The surface that this binder covers on polyphosphate kinase from Rhodobacterales is built from helices, strands and loops. It mixes aromatic rings and leucines with polar and charged side chains.

Target sequence: MKRILPLLLTLVMAQPLGAHPHVFIDTGLTLAFGPEGRLQRVKVIWIYDAFYSLLITQDMDLDQDGDGLLNPDEKAQLTGFDMQWVEGFNGDLVITQEGQELALSGPQDVTATFVEGQIVTTHWRDVTQDTAGSGTYEVTPYDASYYTAYEVTLPVEILGADQCRSRIAMPDITADLDALRQELFALDRQAQPEDAGLPNIGAKFADKVVVTCASS

The starting design is a helical minibinder of 65 residues: MSLKEIFVEYAEKLLEKFGLENAIIVAREFQAAYLRSFGMTEEEFDELLKEVEDEFIRRYEERRR

Backbone model:
């Protein structure tokens, strides 16, 4: 469903924009396991693309010299800008174990910094309702509307589980799926994909981190 | 990072998803809307966009080798 970006949209919306996605995020993950071999916490690292980073810092009246550098007070002002989640927002992250979705907390231990003109944020999410299963985890960062495109280009770390390893399964972009992506390009600038018969389209383009754990 | 580099890198992200022609069109629309909101003269605007497009195309052609 519609992801609300009201704080970000109010920052830069001078004219309607014509294509999805609008924001590109390099994503990294840390998967922290507990002593019973179950996933307990996930750290999410977001590096915003430089254009979006420019829009945000300009709207927040940061980097006034335009040199791509922020002083410590300006970096501190960034902390939390992307963490004002509305009720029902899942943080653009779905984790399943053997097909069953894990419940995750809201963002905790939030950090923000600014590196070479790009905003970098991190936050942690606790697993608040687990499953009884043991086996493969699938971690899928995506925006269902495909307004934000996440790619797992940063390291995936596993903590506390030497028996587990991860791999990144990138989406299989067939000709039909690529045609759907081009259809998103042609949408009216204000149209939402789900209203045009393309619900949950972002999931089709998502990277999936597959975590396989050996039985001990 | 310079403004030109920022705009070129955004266009390259679009290239990965939509191909060259669409990337140029969409990047131009986004960047033009941004620049007009900040009061750039038409001459400054045209010059910057030309530099961005030239650099973007140059990087695209280098990758194809």
């Amino acid at each position: 469903m519609k992801r609300i970006l009201p704080l970000l949209l109010t920052l830069v919306m001078a004219q309607p924009l014509g294509a999805h996605p609008h924001v590109f995020i390099d994503t990294g993950l840390t998967l922290a396991f507990g002593p019973e071999g179950r996933l307990q916490r996930v750290k999410v690292i977001w590096i915003y693309d430089a254009f979006y980073s420019l829009l945000i810092t300009q709207d927040m009246d940061l980097d006034q010299d335009g040199d791509g550098l922020l002083n410590p007070d300006e970096k501190a002002q960034l902390t939390g800008f992307d963490m004002q989640w509305v009720e029902g927002f899942n943080g653009d992250l779905v984790i399943t174990q053997e097909g069953q979705e894990l419940a995750l907390s809201g963002p905790q231990d939030v950090t923000a910094t600014f590196v070479e003109g790009q905003i970098v944020t991190t936050h942690w999410r606790d697993v608040t309702q687990d499953t009884a299963g043991s086996g493969t985890y699938e971690v899928t960062p995506y925006d269902a509307s495909y307004y934000t495109a996440y790619e797992v280009t940063l390291p995936v770390e596993i903590l506390g589980a030497d028996q587990c390893r991860s791999r990144i399964a990138m989406p299989d972009i067939t000709a039909d799926l690529d045609a759907l992506r081009q259809e998103l390009f042609a949408l009216d600038r204000q149209a939402q994909p789900e209203d045009a018969g393309l619900p949950n389209i972002g999931a089709k383009f998502a990277d999936k981190v597959v975590v396989t754990c050996a039985s001990s | 990072m310079s403004l030109k580099e920022i705009f070129v890198e955004y266009a390259e992200k679009l290239l990965e998803k939509f191909g060259l022609e669409n990337a140029i069109i969409v990047a131009r629309e986004f960047q033009a809307a941004y620049l007009r909101s900040f009061g750039m003269t038409e001459e400054e605007f045209d010059e910057l966009l030309k530099e961005v497009e030239d650099e973007f195309i140059r990087r695209y052609e280098e990758r194809r080798r």

Each step makes one or two changes to the binder and compares the result with the parent sequence, the best design up to that point. All structures and binding effects described here are predicted by computation, and none is measured in a laboratory.

## Step 1: Phe7→Asp and Phe30→Ile

With Phe7→Asp in helix 1 and Phe30→Ile in helix 2, the design is expected to be a weaker binder. Neither it nor the starting design can be placed reliably on the target, so contacts cannot explain the loss. Both phenylalanines stay.

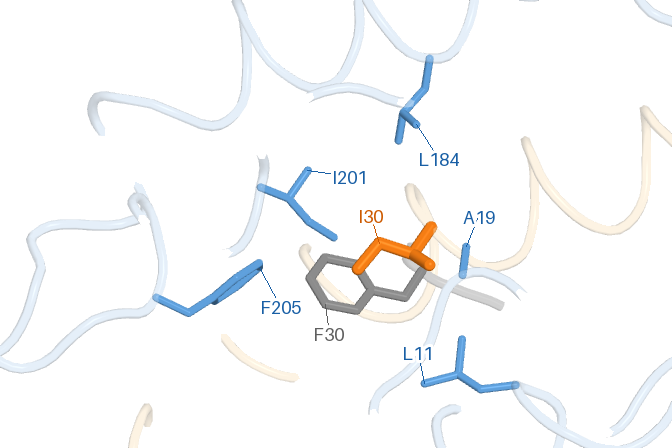
Phe30→Ile, with the old binder laid onto the new pose, shows the old side chain in gray, the new one in orange and target residues including Leu184, Ile201 and Phe205 in blue. Dashes in these pictures mark polar contacts in a single prediction; the discussion ignores those that don't recur across predictions.

## Step 2: Glu9→Lys and Asn22→His

Glu9→Lys in helix 1 and Asn22→His in helix 2 leave predicted binding about the same. The binder's position remains uncertain, so neither side chain can be assigned a partner. The parent sequence is unchanged.

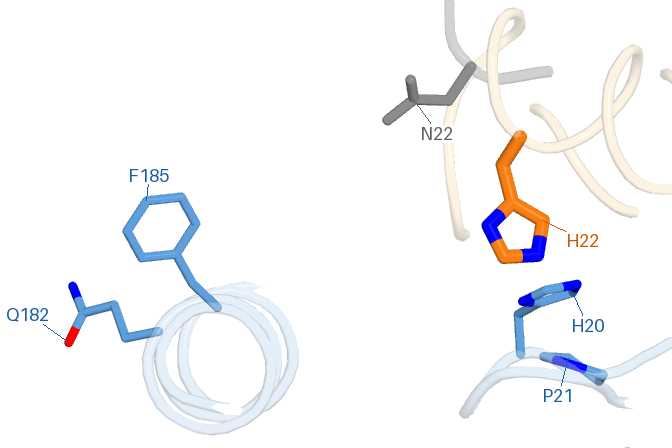
Asn22→His is shown with target residues His20, Pro21, Gln182 and Phe185.

## Step 3: Lys17→His

Lys17→His, in helix 1, is expected to give a much stronger binder. The design now takes up a well-defined position, with His17 resting against the target's Phe24, hydrogen bonding to its Tyr146 and making a backbone hydrogen bond to its Arg181. A compact ring that can both pack and hydrogen bond probably suits this aromatic patch better than a flexible, charged lysine. This variant becomes the parent sequence.

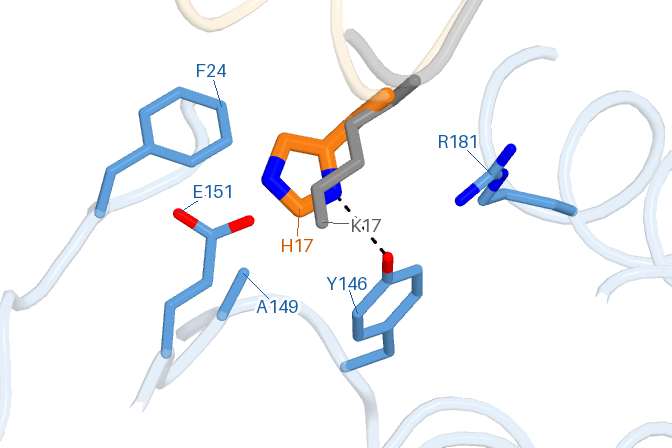
Lys17→His appears among target residues Phe24, Tyr146, Ala149, Glu151 and Arg181.

## Step 4: Phe7→Met

A weaker binder is expected from Phe7→Met. In the parent sequence, Phe7 lies against Phe51 on a target helix. Methionine finds no lasting contact, and the binder shifts. Both side chains are hydrophobic, which suggests that the flat shape of the ring matters here. Phe7 is retained.

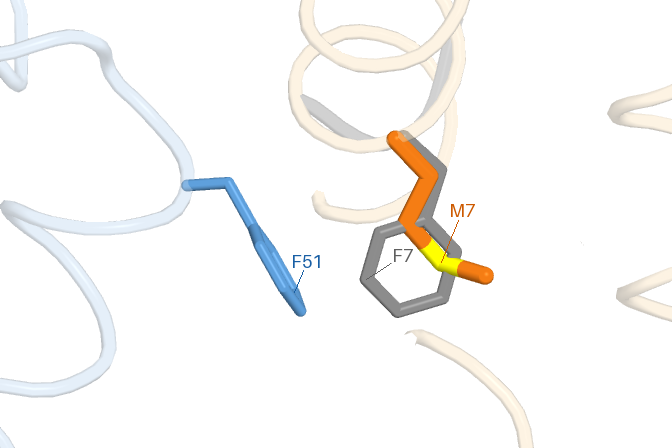
Phe7→Met is drawn beside the target's Phe51.

## Step 5: Phe30→Leu

The Phe30→Leu variant is expected to bind about as well as the parent sequence. Phenylalanine touches the target's Pro21 and Phe51, whereas leucine reaches only Phe51. An aromatic ring therefore seems dispensable at this position, but the change brings no gain and is not kept.

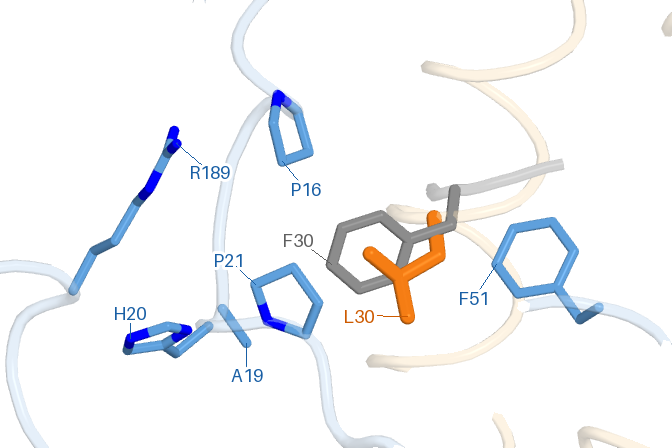
Phe30→Leu is shown with nearby target residues, including His20, Pro21 and Phe51.

## Step 6: Ile6→Asp and Ile57→Val

Together, Ile6→Asp in helix 1 and Ile57→Val in helix 3 are expected to make a much weaker binder. The design no longer has a dependable placement on the target. In the parent sequence, Ile6 sits against target residues Ala50, Phe51 and Leu54, while Ile57 has no consistent partner there. Putting a charge against that hydrophobic patch is the likelier cause, although the changes are not tested separately. Both are dropped.

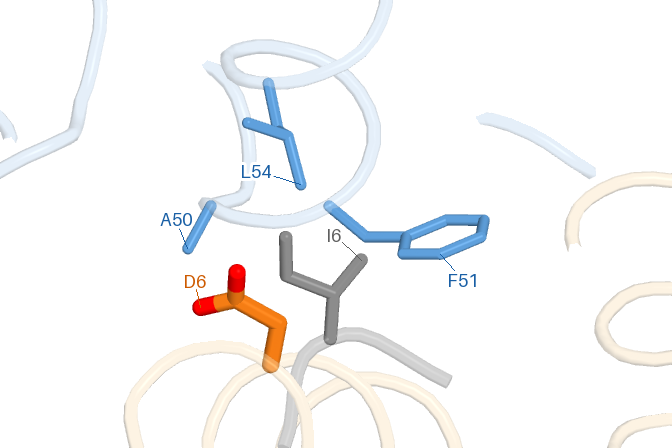
Ile6→Asp is shown with the target's Ala50, Phe51 and Leu54.

## Step 7: Leu14→Ala

With Leu14→Ala in helix 1, the design is expected to be a stronger binder. Alanine touches the target's Phe24, as leucine does, but the binder moves. Its His17 now meets target Ala149, and its Glu29 forms a salt bridge with target Arg189. In exchange, binder Ile6 leaves target Leu54, and binder Lys13 loses a salt bridge to target Glu151. The smaller side chain may let the helix settle more comfortably over Phe24. Ala14 joins the parent sequence.

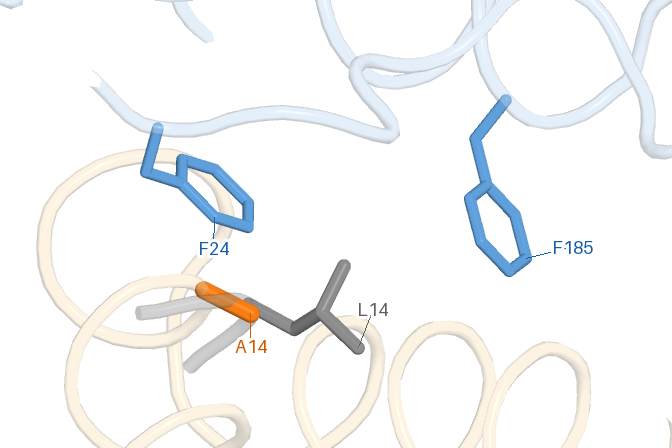
Leu14→Ala appears with target residues Phe24 and Phe185.

## Step 8: Glu16→Tyr

Glu16→Tyr, in helix 1, yields what is expected to be a much weaker binder. Glu16 sits near the target's Glu151, another negative charge. Tyrosine removes that repulsion and lies against target Glu151 and Met170, while binder Lys13 regains its salt bridge to Glu151. However, the binder's Ala14, Phe30 and Tyr34 lose their packing against target Phe24, Leu17 and Gln58, respectively. Accommodating the bulky ring appears to cost more across the interface than it gains locally, and Glu16 stays.

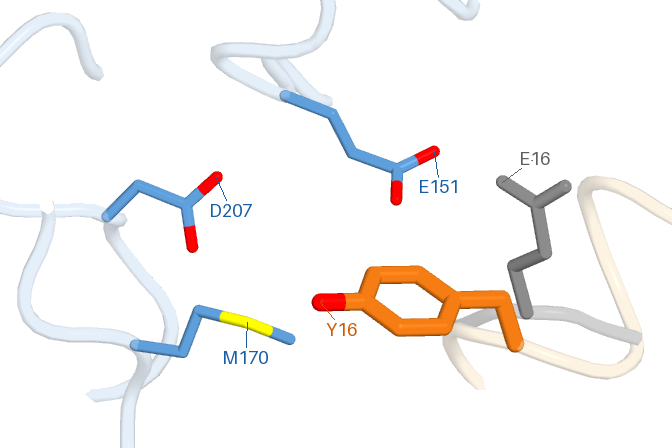
Glu16→Tyr is drawn with target residues Glu151, Met170 and Asp207.

## Step 9: Phe30→Ala and Phe38→Gln

Phe30→Ala and Phe38→Gln, both in helix 2, are expected to produce a stronger binder. Position 30 keeps its contact with target Phe51 and trades target Leu17 for Pro21. Position 38 only grazes target Gln58, before and after. Elsewhere, binder His17 gains a backbone hydrogen bond to target Tyr146, and binder Phe18 and Val26 meet target His22, with Phe18 leaving Pro21. Less bulk may allow a closer fit, though neither change can be credited alone. Both enter the parent sequence.

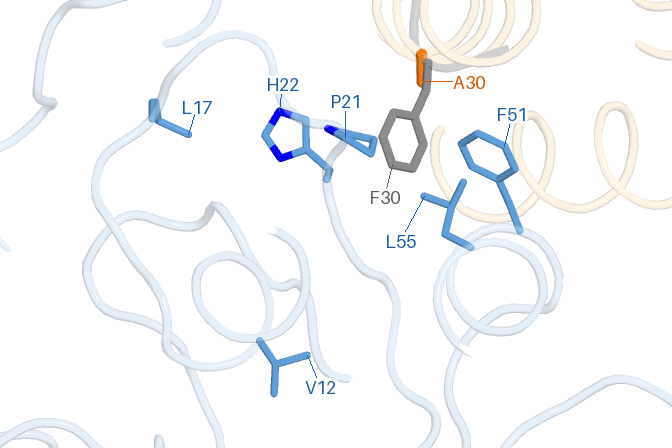
Phe30→Ala is shown among target residues including Leu17, Pro21, His22 and Phe51.

## Step 10: Ile6→Lys and Phe18→Val

The design carrying Ile6→Lys and Phe18→Val in helix 1 is expected to be a much weaker binder. Phe18 nestles among the target's His22, Phe24, Tyr146 and Phe185, whereas valine merely brushes its Pro21 and Gln182. Lys6 touches target Ala50 and Leu54 but gives up Phe51. Emptying the aromatic pocket is a plausible cause, and the new charge at position 6 may add to it. Neither change is kept.

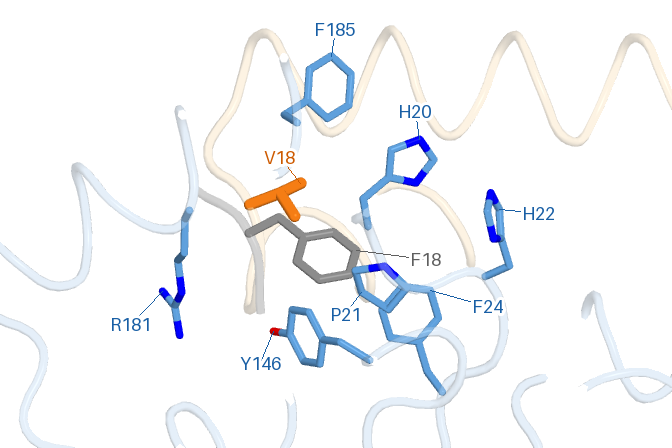
Phe18→Val appears with target residues including His22, Phe24, Tyr146 and Phe185.

## Step 11: Lys13→Tyr

Predicted binding is essentially unchanged by Lys13→Tyr in helix 1. Lysine lies along the target's Phe24 and forms a salt bridge with its Asp26. Tyrosine packs against both, adds target Asp49 and hydrogen bonds to Asp26. The new interactions seem roughly to repay the lost salt bridge, so Lys13 remains.

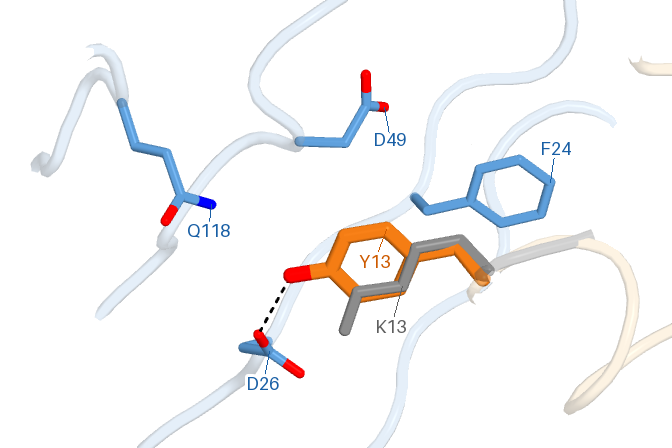
Lys13→Tyr is shown with the target's Phe24, Asp26, Asp49 and Gln118.

## Step 12: Tyr10→Ser and Tyr34→Phe

A much weaker binder is expected when Tyr10→Ser in helix 1 accompanies Tyr34→Phe in helix 2. Tyr10 hydrogen bonds to the backbone of target His22 and contacts target Phe24, Asp49 and Phe51, of which serine retains only Phe51. Phe34 preserves the packing against target Phe51, Leu54, Leu55 and Gln58 but loses the hydrogen bond to Gln58. The binder also shifts. The loss at position 10 looks greater, though both may contribute. The tyrosines stay.

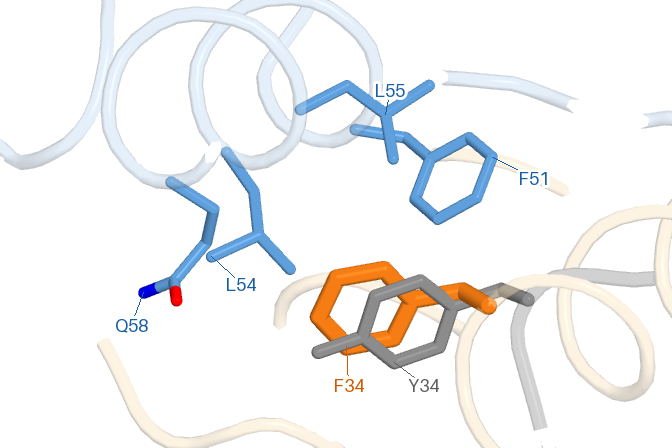
Tyr34→Phe is drawn against target residues Phe51, Leu54, Leu55 and Gln58.

## Step 13: Ala14→Trp and Tyr34→Leu

Combining Ala14→Trp with Tyr34→Leu is expected to give a much weaker binder. Tryptophan keeps the contact with target Phe24 and reaches target His22, which binder Val26 no longer touches. Leu34 holds only target Leu54, giving up the rest of the tyrosine's packing and its hydrogen bond. Crowding at position 14 and poor coverage at position 34 could each be responsible. The parent sequence stands.

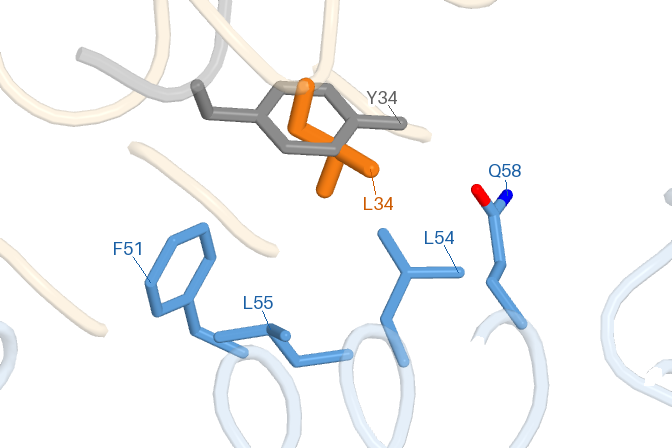
Tyr34→Leu is shown beside the target's Phe51, Leu54, Leu55 and Gln58.

## Step 14: Leu3→Gly and Ala14→Arg

With Leu3→Gly and Ala14→Arg, both in helix 1, the design is expected to be a much weaker binder. Its position on the target becomes uncertain. In the parent sequence, Leu3 only skims target Leu54, while Ala14 sits against target Phe24. A long, charged arginine probably fits that space poorly, and glycine may also loosen the helix. Both changes are discarded.

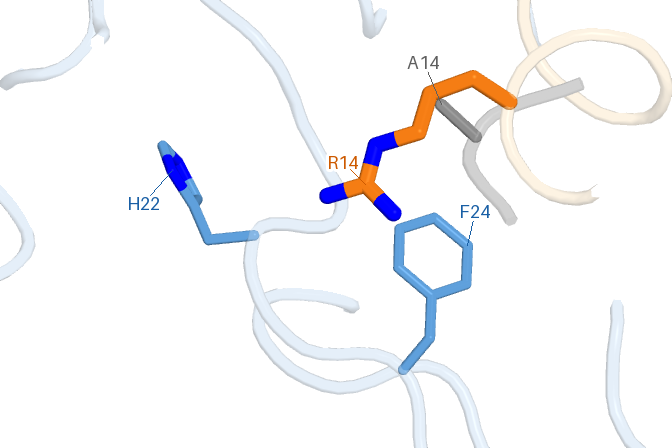
Ala14→Arg appears with target residues His22 and Phe24.

## Step 15: Phe7→Trp and Phe18→Asp

Phe7→Trp and Phe18→Asp are expected to weaken binding greatly. Tryptophan maintains the contact with target Phe51, but aspartate keeps only Phe185 from the target's aromatic pocket. Neighboring contacts rearrange, and binder His17 loses its backbone hydrogen bond to target Tyr146. As in step 10, the contacts point to removal of the Phe18 ring, although Trp7 cannot be cleared. Neither change is carried forward.

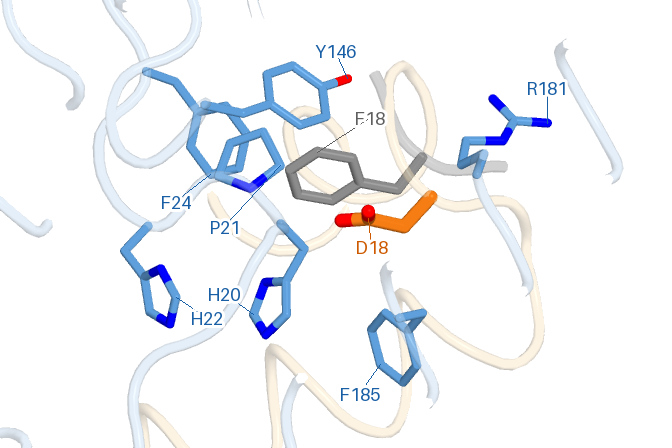
Phe18→Asp is drawn among target residues including His22, Phe24, Tyr146 and Phe185.

## Step 16: Phe7→Asn

On its own, Phe7→Asn is expected to make a much weaker binder. Asparagine hardly reaches the target's Phe51, the partner of the original ring, and binder Val26 loses touch with target His22. Taken with the methionine result, this suggests that position 7 needs a broad aromatic surface. Phe7 stays in the parent sequence.

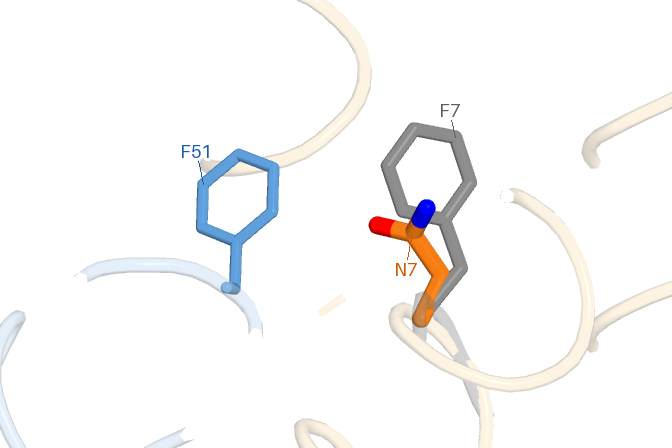
Phe7→Asn is shown next to the target's Phe51.

## Step 17: Glu16→Lys and Arg28→Gly

Glu16→Lys in helix 1 and Arg28→Gly in helix 2 are expected to give a stronger binder. Lys16 lies against target Glu151 and forms a salt bridge with it, replacing repulsion with attraction, and binder His17 now touches Glu151 too. Position 28 has no persistent target contact in either form. The charge reversal is thus the likelier source of the gain, though it is not tested alone. Unlike tyrosine, the flexible lysine seems to fit without disturbing other contacts. Both changes are kept.

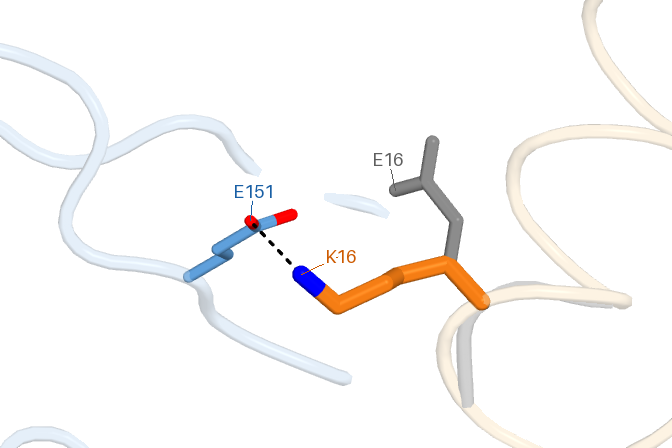
Glu16→Lys is drawn beside the target's Glu151.

## The resulting design

The best design of the series carries Leu14→Ala, Glu16→Lys, Lys17→His, Arg28→Gly, Phe30→Ala and Phe38→Gln. It is expected to be a much stronger binder than the starting design, and its interface is predicted with confidence.

Final sequence: MSLKEIFVEYAEKALKHFGLENAIIVAGEAQAAYLRSQGMTEEEFDELLKEVEDEFIRRYEERRR

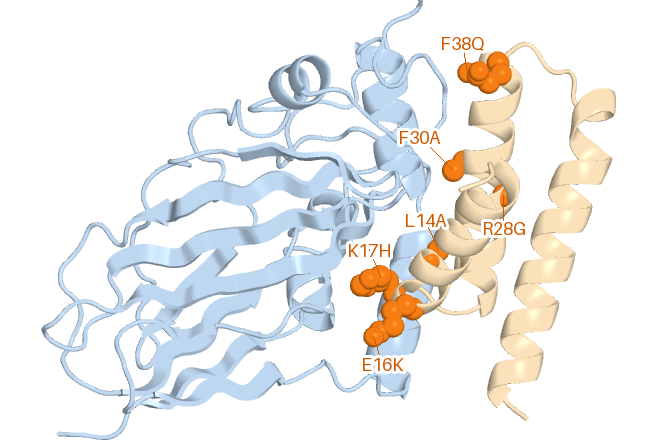
The whole final complex shows the target in pale blue and the binder in pale orange, with side chains that differ from the start as orange spheres.

## What this target wants from a binder

The predictions favor rings on helix 1 around the target's Phe24. Binder His17, the single change with the clearest benefit, combines packing there with backbone hydrogen bonds to target Tyr146 and Arg181. Binder Phe18 fills the adjacent aromatic pocket, and Tyr10 spans target Phe24 and Phe51. Between these rings, position 14 does best with a small alanine.

Around the target's Phe51, the favored binder residues are a hydrophobic Ile6, an aromatic Phe7 and a Tyr34 that also hydrogen bonds to target Gln58, while position 30 can be small. The target's acidic residues suit complementary partners: lysine or tyrosine at binder position 13 for Asp26, and lysine at position 16 for Glu151. Support for Ile6, Tyr10, Lys16, Phe18, Ala30 and Tyr34 comes from paired changes, so their individual roles are less certain.

The predictions argue against charges at binder position 6, short or flexible replacements for the rings at 7, 10, 18 and 34, bulk at 14, and an acid or a large ring at 16. They favor side chains that suit their own patch of the target while leaving the rest of the interface well seated.